# Side-chain swaps in a minibinder against Leptospirillum CheW

Target, the chemotaxis protein CheW: MDVPDRIAMEKETAPEKTLGGLVDFGADVLQMVSFRLSGEDYAVDVMAVQEINRLSDMTRVPKAPYFVDGVINLRGKILPVINLRKLLGFPPLTAVTEDMRMIVVSAEGSLAGLTVDEVDQVLRIPKSRVEEQKDLGIGKSLGDFIQGVAHMEERLVTLLDIGKLLSVRIA

Starting binder, 66 residues: MTFFEEYKNMSFEERTEFKKKLLEGLENGDEEAKKLARKLAKEMAKDPEREKYKIFMQTLAFYLDQ

Modelled complex:
């Protein structure tokens, strides 16, 4: 006769019911999609993300801003492909890697693809952990579309404002 | 045609509006929203292009008892 299995852990996990009933002032959370650029962590609002695609060939656009690599046709929609490394001032890549992806994003009727080094996962970020852009945007060339910085355990995640990013003129 | 196939046939604007309404329903505990989300999650998990939609699947998982 053996009864080795201890599943008394359910009672120990009940603290979440208590926390839920006392939903603290940190109940406000952001749901973000995290990704990497040059070993740095970034995130965008999950509601802005339509799909994650592999990189594909694109058509160059003469006179486009330097951070626009071209346009693609996605199910009949023509959308710009924004190179986030170039936009954020990271060194150019010498080769496309297998982990690279294009994040298809939309906001307020605008649509674009964002090339990134790697897509990570959905994060739930308590707003209490976010240092807002007001304190970061002054003195930075990129401050207009940085929403803030989230302080997650042993790393920082820079939060991008897709609405502001997509309002940049591509001409 | 499944619900997920209908979703894939939507325009990007329609998808965004659909997801917004679905997630609002889930936030409010709407039982019809929960039923639809469970069905979509199952259909997405079996779809050969599921990698494209892993973010949507993960988002629904936060709201559902699996």

The site lay mostly on the target's strands. Binder helix 2 faced target V49, Q50, E51 and a patch formed by L74, R75, K77 and L111. Helix 4 faced target Q31, V33, I52, V122 and R124. Nothing was measured experimentally; all structures and effects on binding were computed.

## Round 1: F to I at position 12

The variant showed greatly reduced predicted binding. Binder F12 had rested against target Q50, L74, R75, K77 and L111, whereas the isoleucine variant could not be placed reliably. A smaller, branched side chain probably could not cover this broad patch.

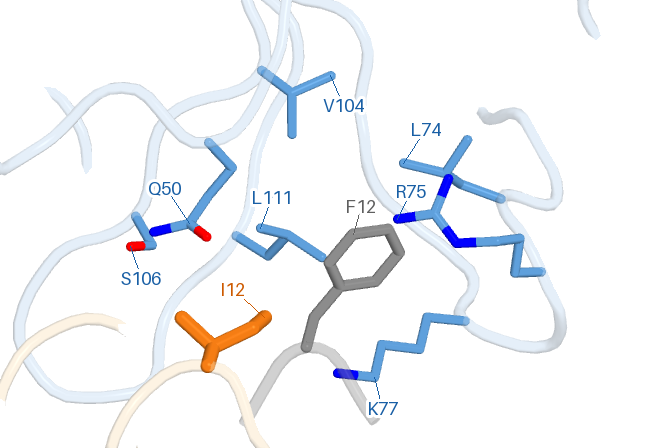
F to I at position 12, with the old side chain gray, the new one orange, and target residues including L74, R75 and L111 blue. Here and below, any dashes link polar atoms that lie close in one sampled model; some don't hold up in repeat predictions, and the text doesn't count them.

## Round 2: Q to Y at position 58

With this swap introduced, computed affinity fell sharply. Binder Q58 had lain against target V122 and hydrogen-bonded to its backbone. Tyrosine gave no dependable pose, perhaps because its ring was too bulky there.

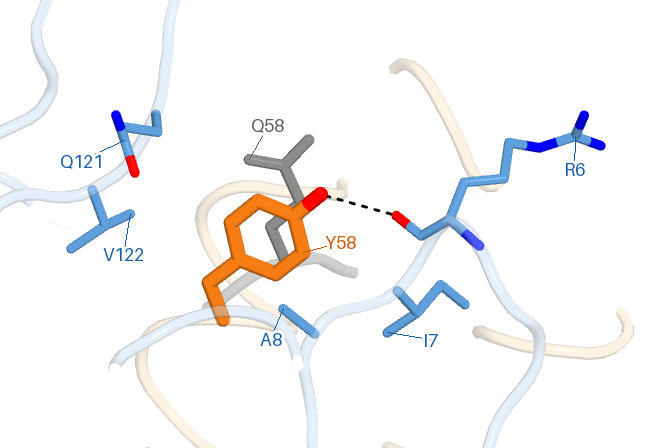
Q to Y at position 58, near target Q121 and V122.

## Round 3: K to F at position 19

The modelled interaction was far weaker than that of the current lead, still the starting design. Binder K19 had donated a hydrogen bond to the backbone of target V49. A phenyl ring cannot do so, which may explain why no convincing complex emerged.

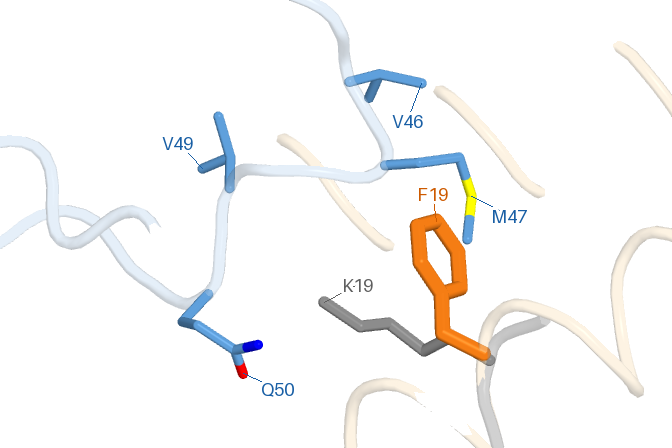
K to F at position 19, overlaid on the earlier pose beside target V49 and Q50.

## Round 4: R to Q at position 15

Predicted binding was better, and the variant became the current lead. Binder R15 had formed a salt bridge with target E51 but sat near the positive target R75. Neutral Q15 hydrogen-bonded to R75 instead, suggesting that turning repulsion into a polar contact outweighed the lost salt bridge.

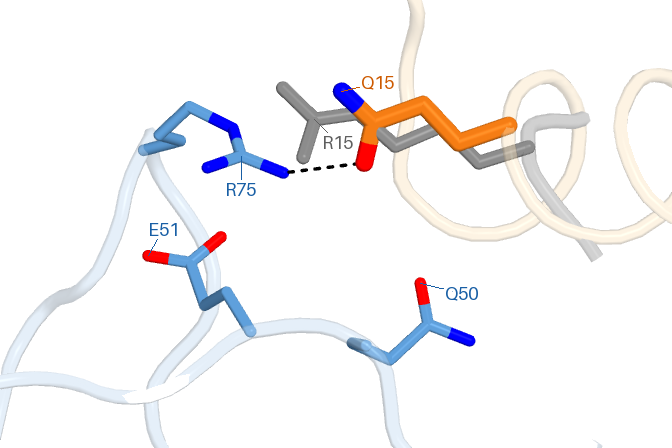
R to Q at position 15, with target Q50, E51 and R75.

## Round 5: K to R at position 20

The variant showed essentially unchanged computed binding and was not kept. Both positive side chains only grazed target M47. Binder Q58 and F62 lost their packing against target V122, at no evident cost.

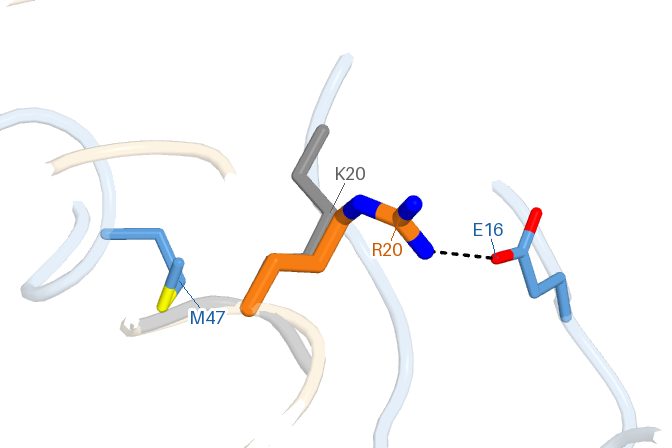
K to R at position 20, with target E16 and M47 and the old binder overlaid on the new pose.

## Round 6: E to F at position 51

Predicted affinity fell. Binder E51 had only brushed target I52, and phenylalanine made marginal contact with target I52 and R54. Binder F62 also stopped packing against target V122, so the ring may have disturbed helix 4 while gaining little.

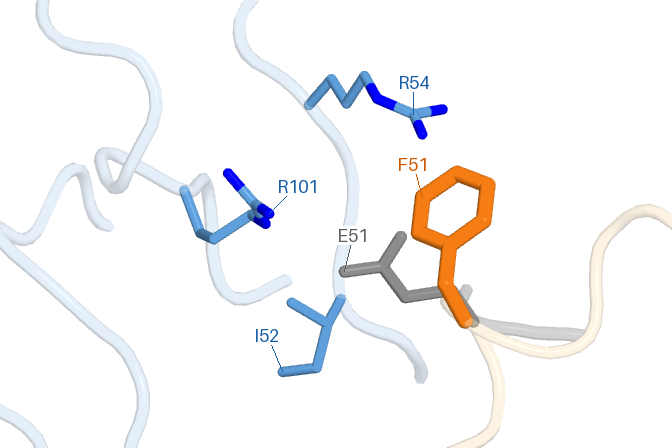
E to F at binder position 51, with target I52, R54 and R101.

## Round 7: F to Y at position 12

Carrying tyrosine, the binder formed a weaker modelled interaction than the current lead. Y12 gained packing and a hydrogen bond with target E51 but lost contact with target K77, while binder M10 gained a backbone hydrogen bond to target R75. The added bonds apparently did not repay the altered fit.

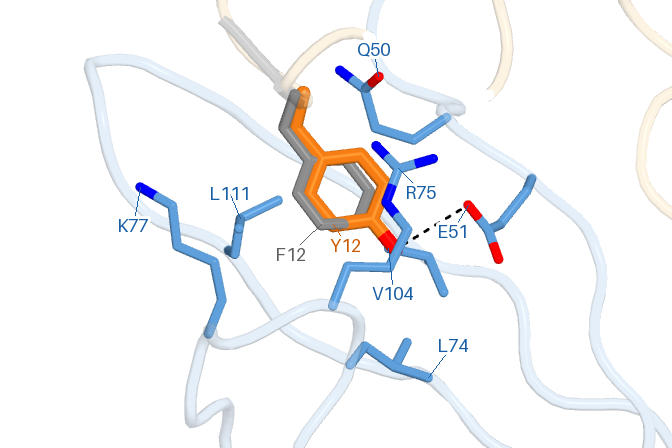
F to Y at position 12, near target E51 and K77, with the old binder overlaid on the new pose.

## Round 8: Q to Y at position 15

Under this swap, predicted binding was much worse. Binder Q15 had hydrogen-bonded to target R75, and tyrosine left the binder's placement uncertain. A rigid ring may not have fitted where flexible glutamine and arginine had.

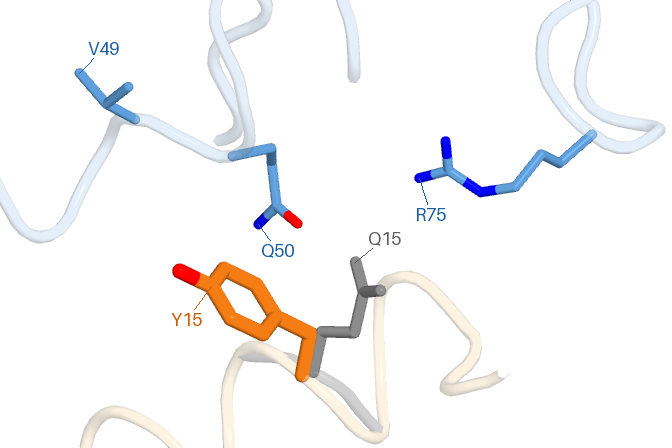
Q to Y at position 15, with target V49, Q50 and R75.

## Round 9: Q to R at position 58

The variant showed greatly reduced computed binding. Binder Q58 had contacted target Q121 and V122 and bonded to the V122 backbone, but arginine yielded no reliable complex. Its length, or its positive charge in the vicinity of target R124, may have been responsible.

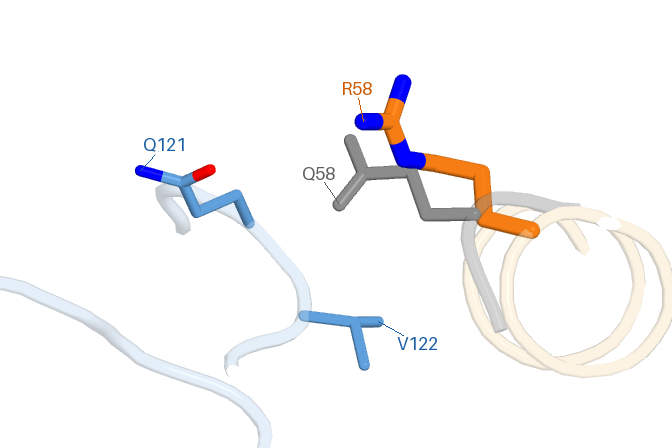
Q to R at position 58, with target Q121 and V122.

## Round 10: K to E at position 39

Predicted affinity held steady, and the swap was dropped. Neither residue, on binder helix 3, made lasting contact with the target. Elsewhere, binder K52 gained packing against target E51 but approached the like charge of target R75.

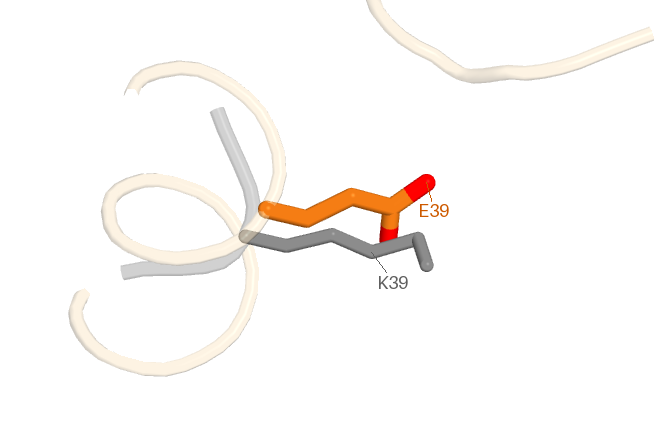
K to E at position 39, with no target residue close enough to draw.

## Round 11: K to F at position 52

The modelled interaction was far weaker than that of the current lead. Binder K52 had shared a backbone-to-backbone hydrogen bond with target I52, and the variant had no trustworthy pose. Phenylalanine retains those backbone atoms, so this contact alone did not explain the loss.

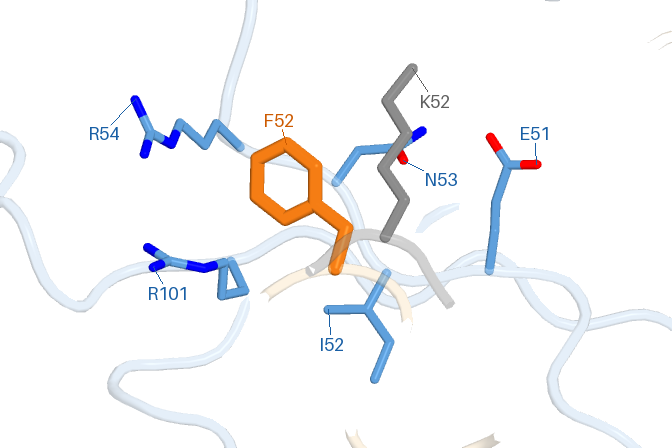
K to F at position 52, near target E51, I52 and R54.

## Round 12: Q to E at position 58 and F to Q at position 62

Predicted binding was better, and both swaps entered the current lead. Binder E58 kept the packing and backbone bond with target V122, though not the contact with Q121. Binder Q62 lay against target V122 and R124 as phenylalanine had, adding hydrogen bonds to target Q31 and the V122 backbone.

Binder K54 also bonded to the backbone of target D120 and binder T59 met target V46, while binder L23 lost its packing against target M47. Polar side chains plausibly suited the accessible backbone of this strand, but neither swap was tested alone.

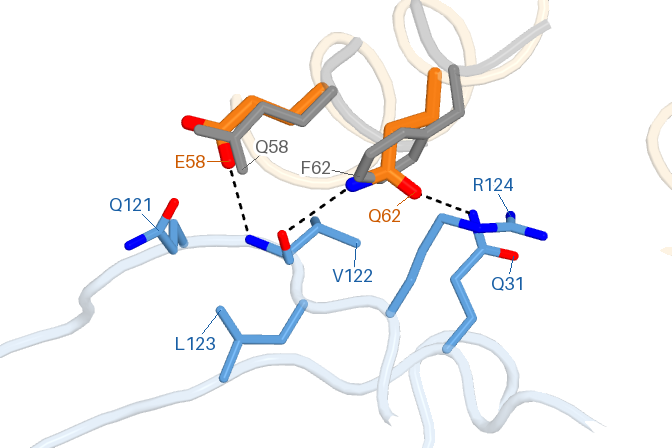
Q to E at position 58 and F to Q at position 62, near target Q31, V122 and R124.

## Round 13: F to Y at position 12

In this background, the variant showed unchanged computed binding and was not kept. The pose shifted, and Y12 retained all of phenylalanine's packing partners while adding a hydrogen bond to target E51. Binder K8 and M10 gained backbone hydrogen bonds to target R75, without net benefit.

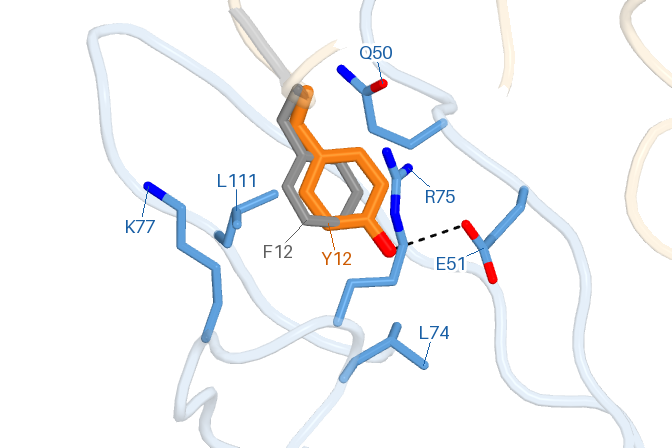
F to Y at position 12, near target E51, R75 and K77, with the old binder overlaid on the new pose.

## Round 14: I to F at position 55

Predicted affinity held steady, so isoleucine stayed. Binder I55 had nestled among target V33, V49, I52 and V122. Phenylalanine gave up V49 but reached target V119, D120 and Q121. Among other changes, binder K54 met target I52 and binder T59 left target V46. Gains and losses seemingly balanced.

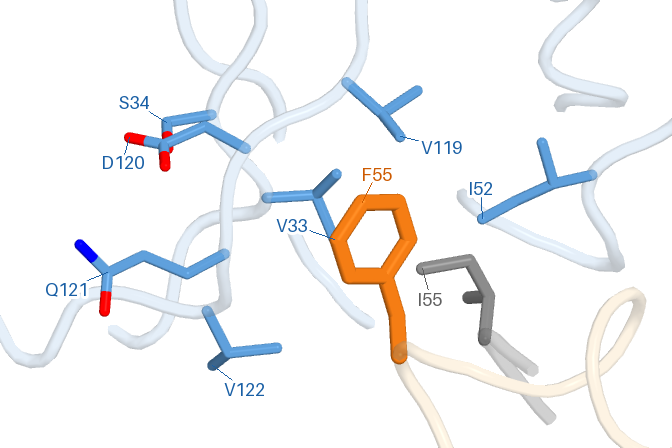
I to F at position 55, near target V33, I52 and V122.

## Round 15: F to S at position 12 and K to N at position 19

The modelled interaction was much weaker than that of the current lead, with no reliable placement. Serine probably could not cover the patch around target L74, and asparagine may have been too short to reach the backbone of target V49. Their effects could not be separated.

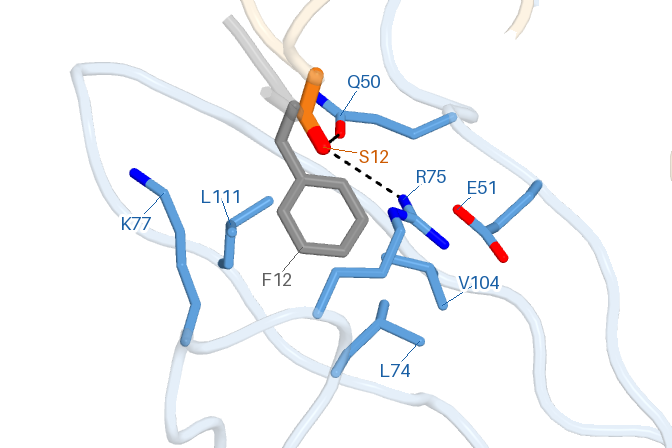
F to S at position 12, near target L74, R75 and L111.

## Round 16: L to Y at position 23

Predicted binding was better, and the variant became the current lead. Binder L23 had scarcely reached target M47, whereas Y23 packed against it. Aromatic rings pair well with methionine, which may have outweighed the loss of the hydrogen bond between binder Q62 and target Q31.

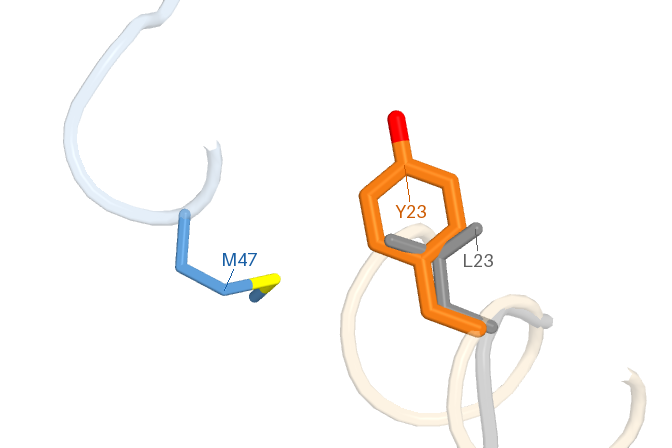
L to Y at position 23, with target M47.

## Round 17: F to Y at position 12

The variant showed about the same computed binding, and phenylalanine stayed. Y12 hydrogen-bonded to target E51 but lost target L74. Binder Q15 lost its bond to target R75 and binder T59 its contact with target V46, possibly cancelling any gain.

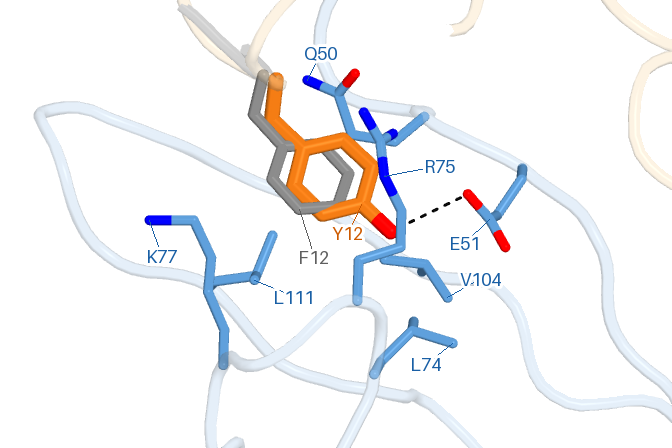
F to Y at position 12, near target E51, L74 and R75, with the old binder overlaid on the new pose.

## Round 18: K to S at position 54

Predicted affinity held steady, and the swap was not adopted. Binder K54 had hydrogen-bonded to the backbone of target D120, whereas serine merely skimmed target I52. That bond therefore appeared dispensable.

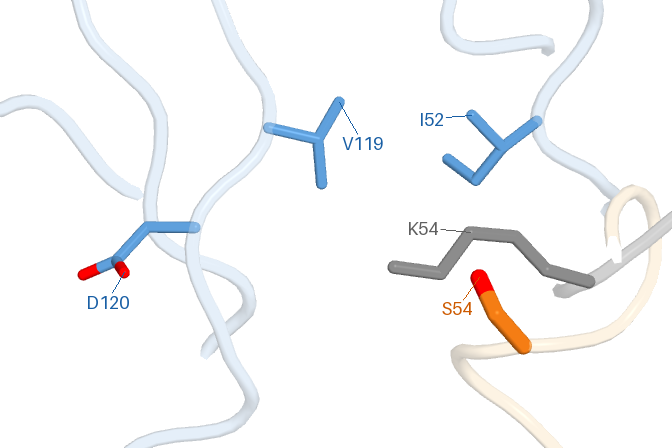
K to S at position 54, with target I52, V119 and D120.

## The final design

The best design came from round 16 and was predicted to bind far better than the start. It carried R to Q at position 15, L to Y at position 23, Q to E at position 58 and F to Q at position 62.

Final binder: MTFFEEYKNMSFEEQTEFKKKLYEGLENGDEEAKKLARKLAKEMAKDPEREKYKIFMETLAQYLDQ

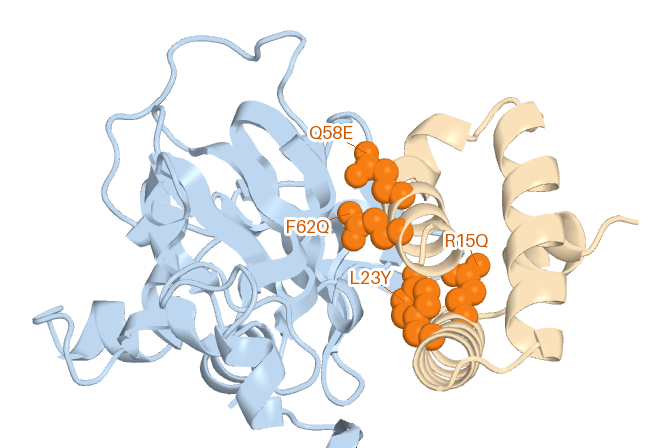
The final complex, with the target pale blue, the binder pale orange and the changed side chains as orange spheres.

## What the predictions favored

On binder helix 2, the predictions favored phenylalanine at position 12 against the patch around target L74 and R75; isoleucine was far worse, and tyrosine at best equal. They preferred neutral glutamine at 15 beside target R75, lysine at 19 to reach the backbone of target V49, and tyrosine at 23 against target M47.

On helix 4, they favored keeping lysine at 52, where the backbone paired with target I52, and a hydrophobic residue at 55, either isoleucine or phenylalanine. Glutamate at 58 and glutamine at 62 were favored as a pair, both bonding to the backbone of target V122. The swaps at binder positions 20, 39 and 54 mattered little.

The predictions argued against the aromatic residues tried at binder positions 15, 19, 51, 52 and 58, and against arginine at 15 or 58. Rings were tolerated or helpful where they replaced aliphatic side chains, and harmful wherever they replaced polar ones.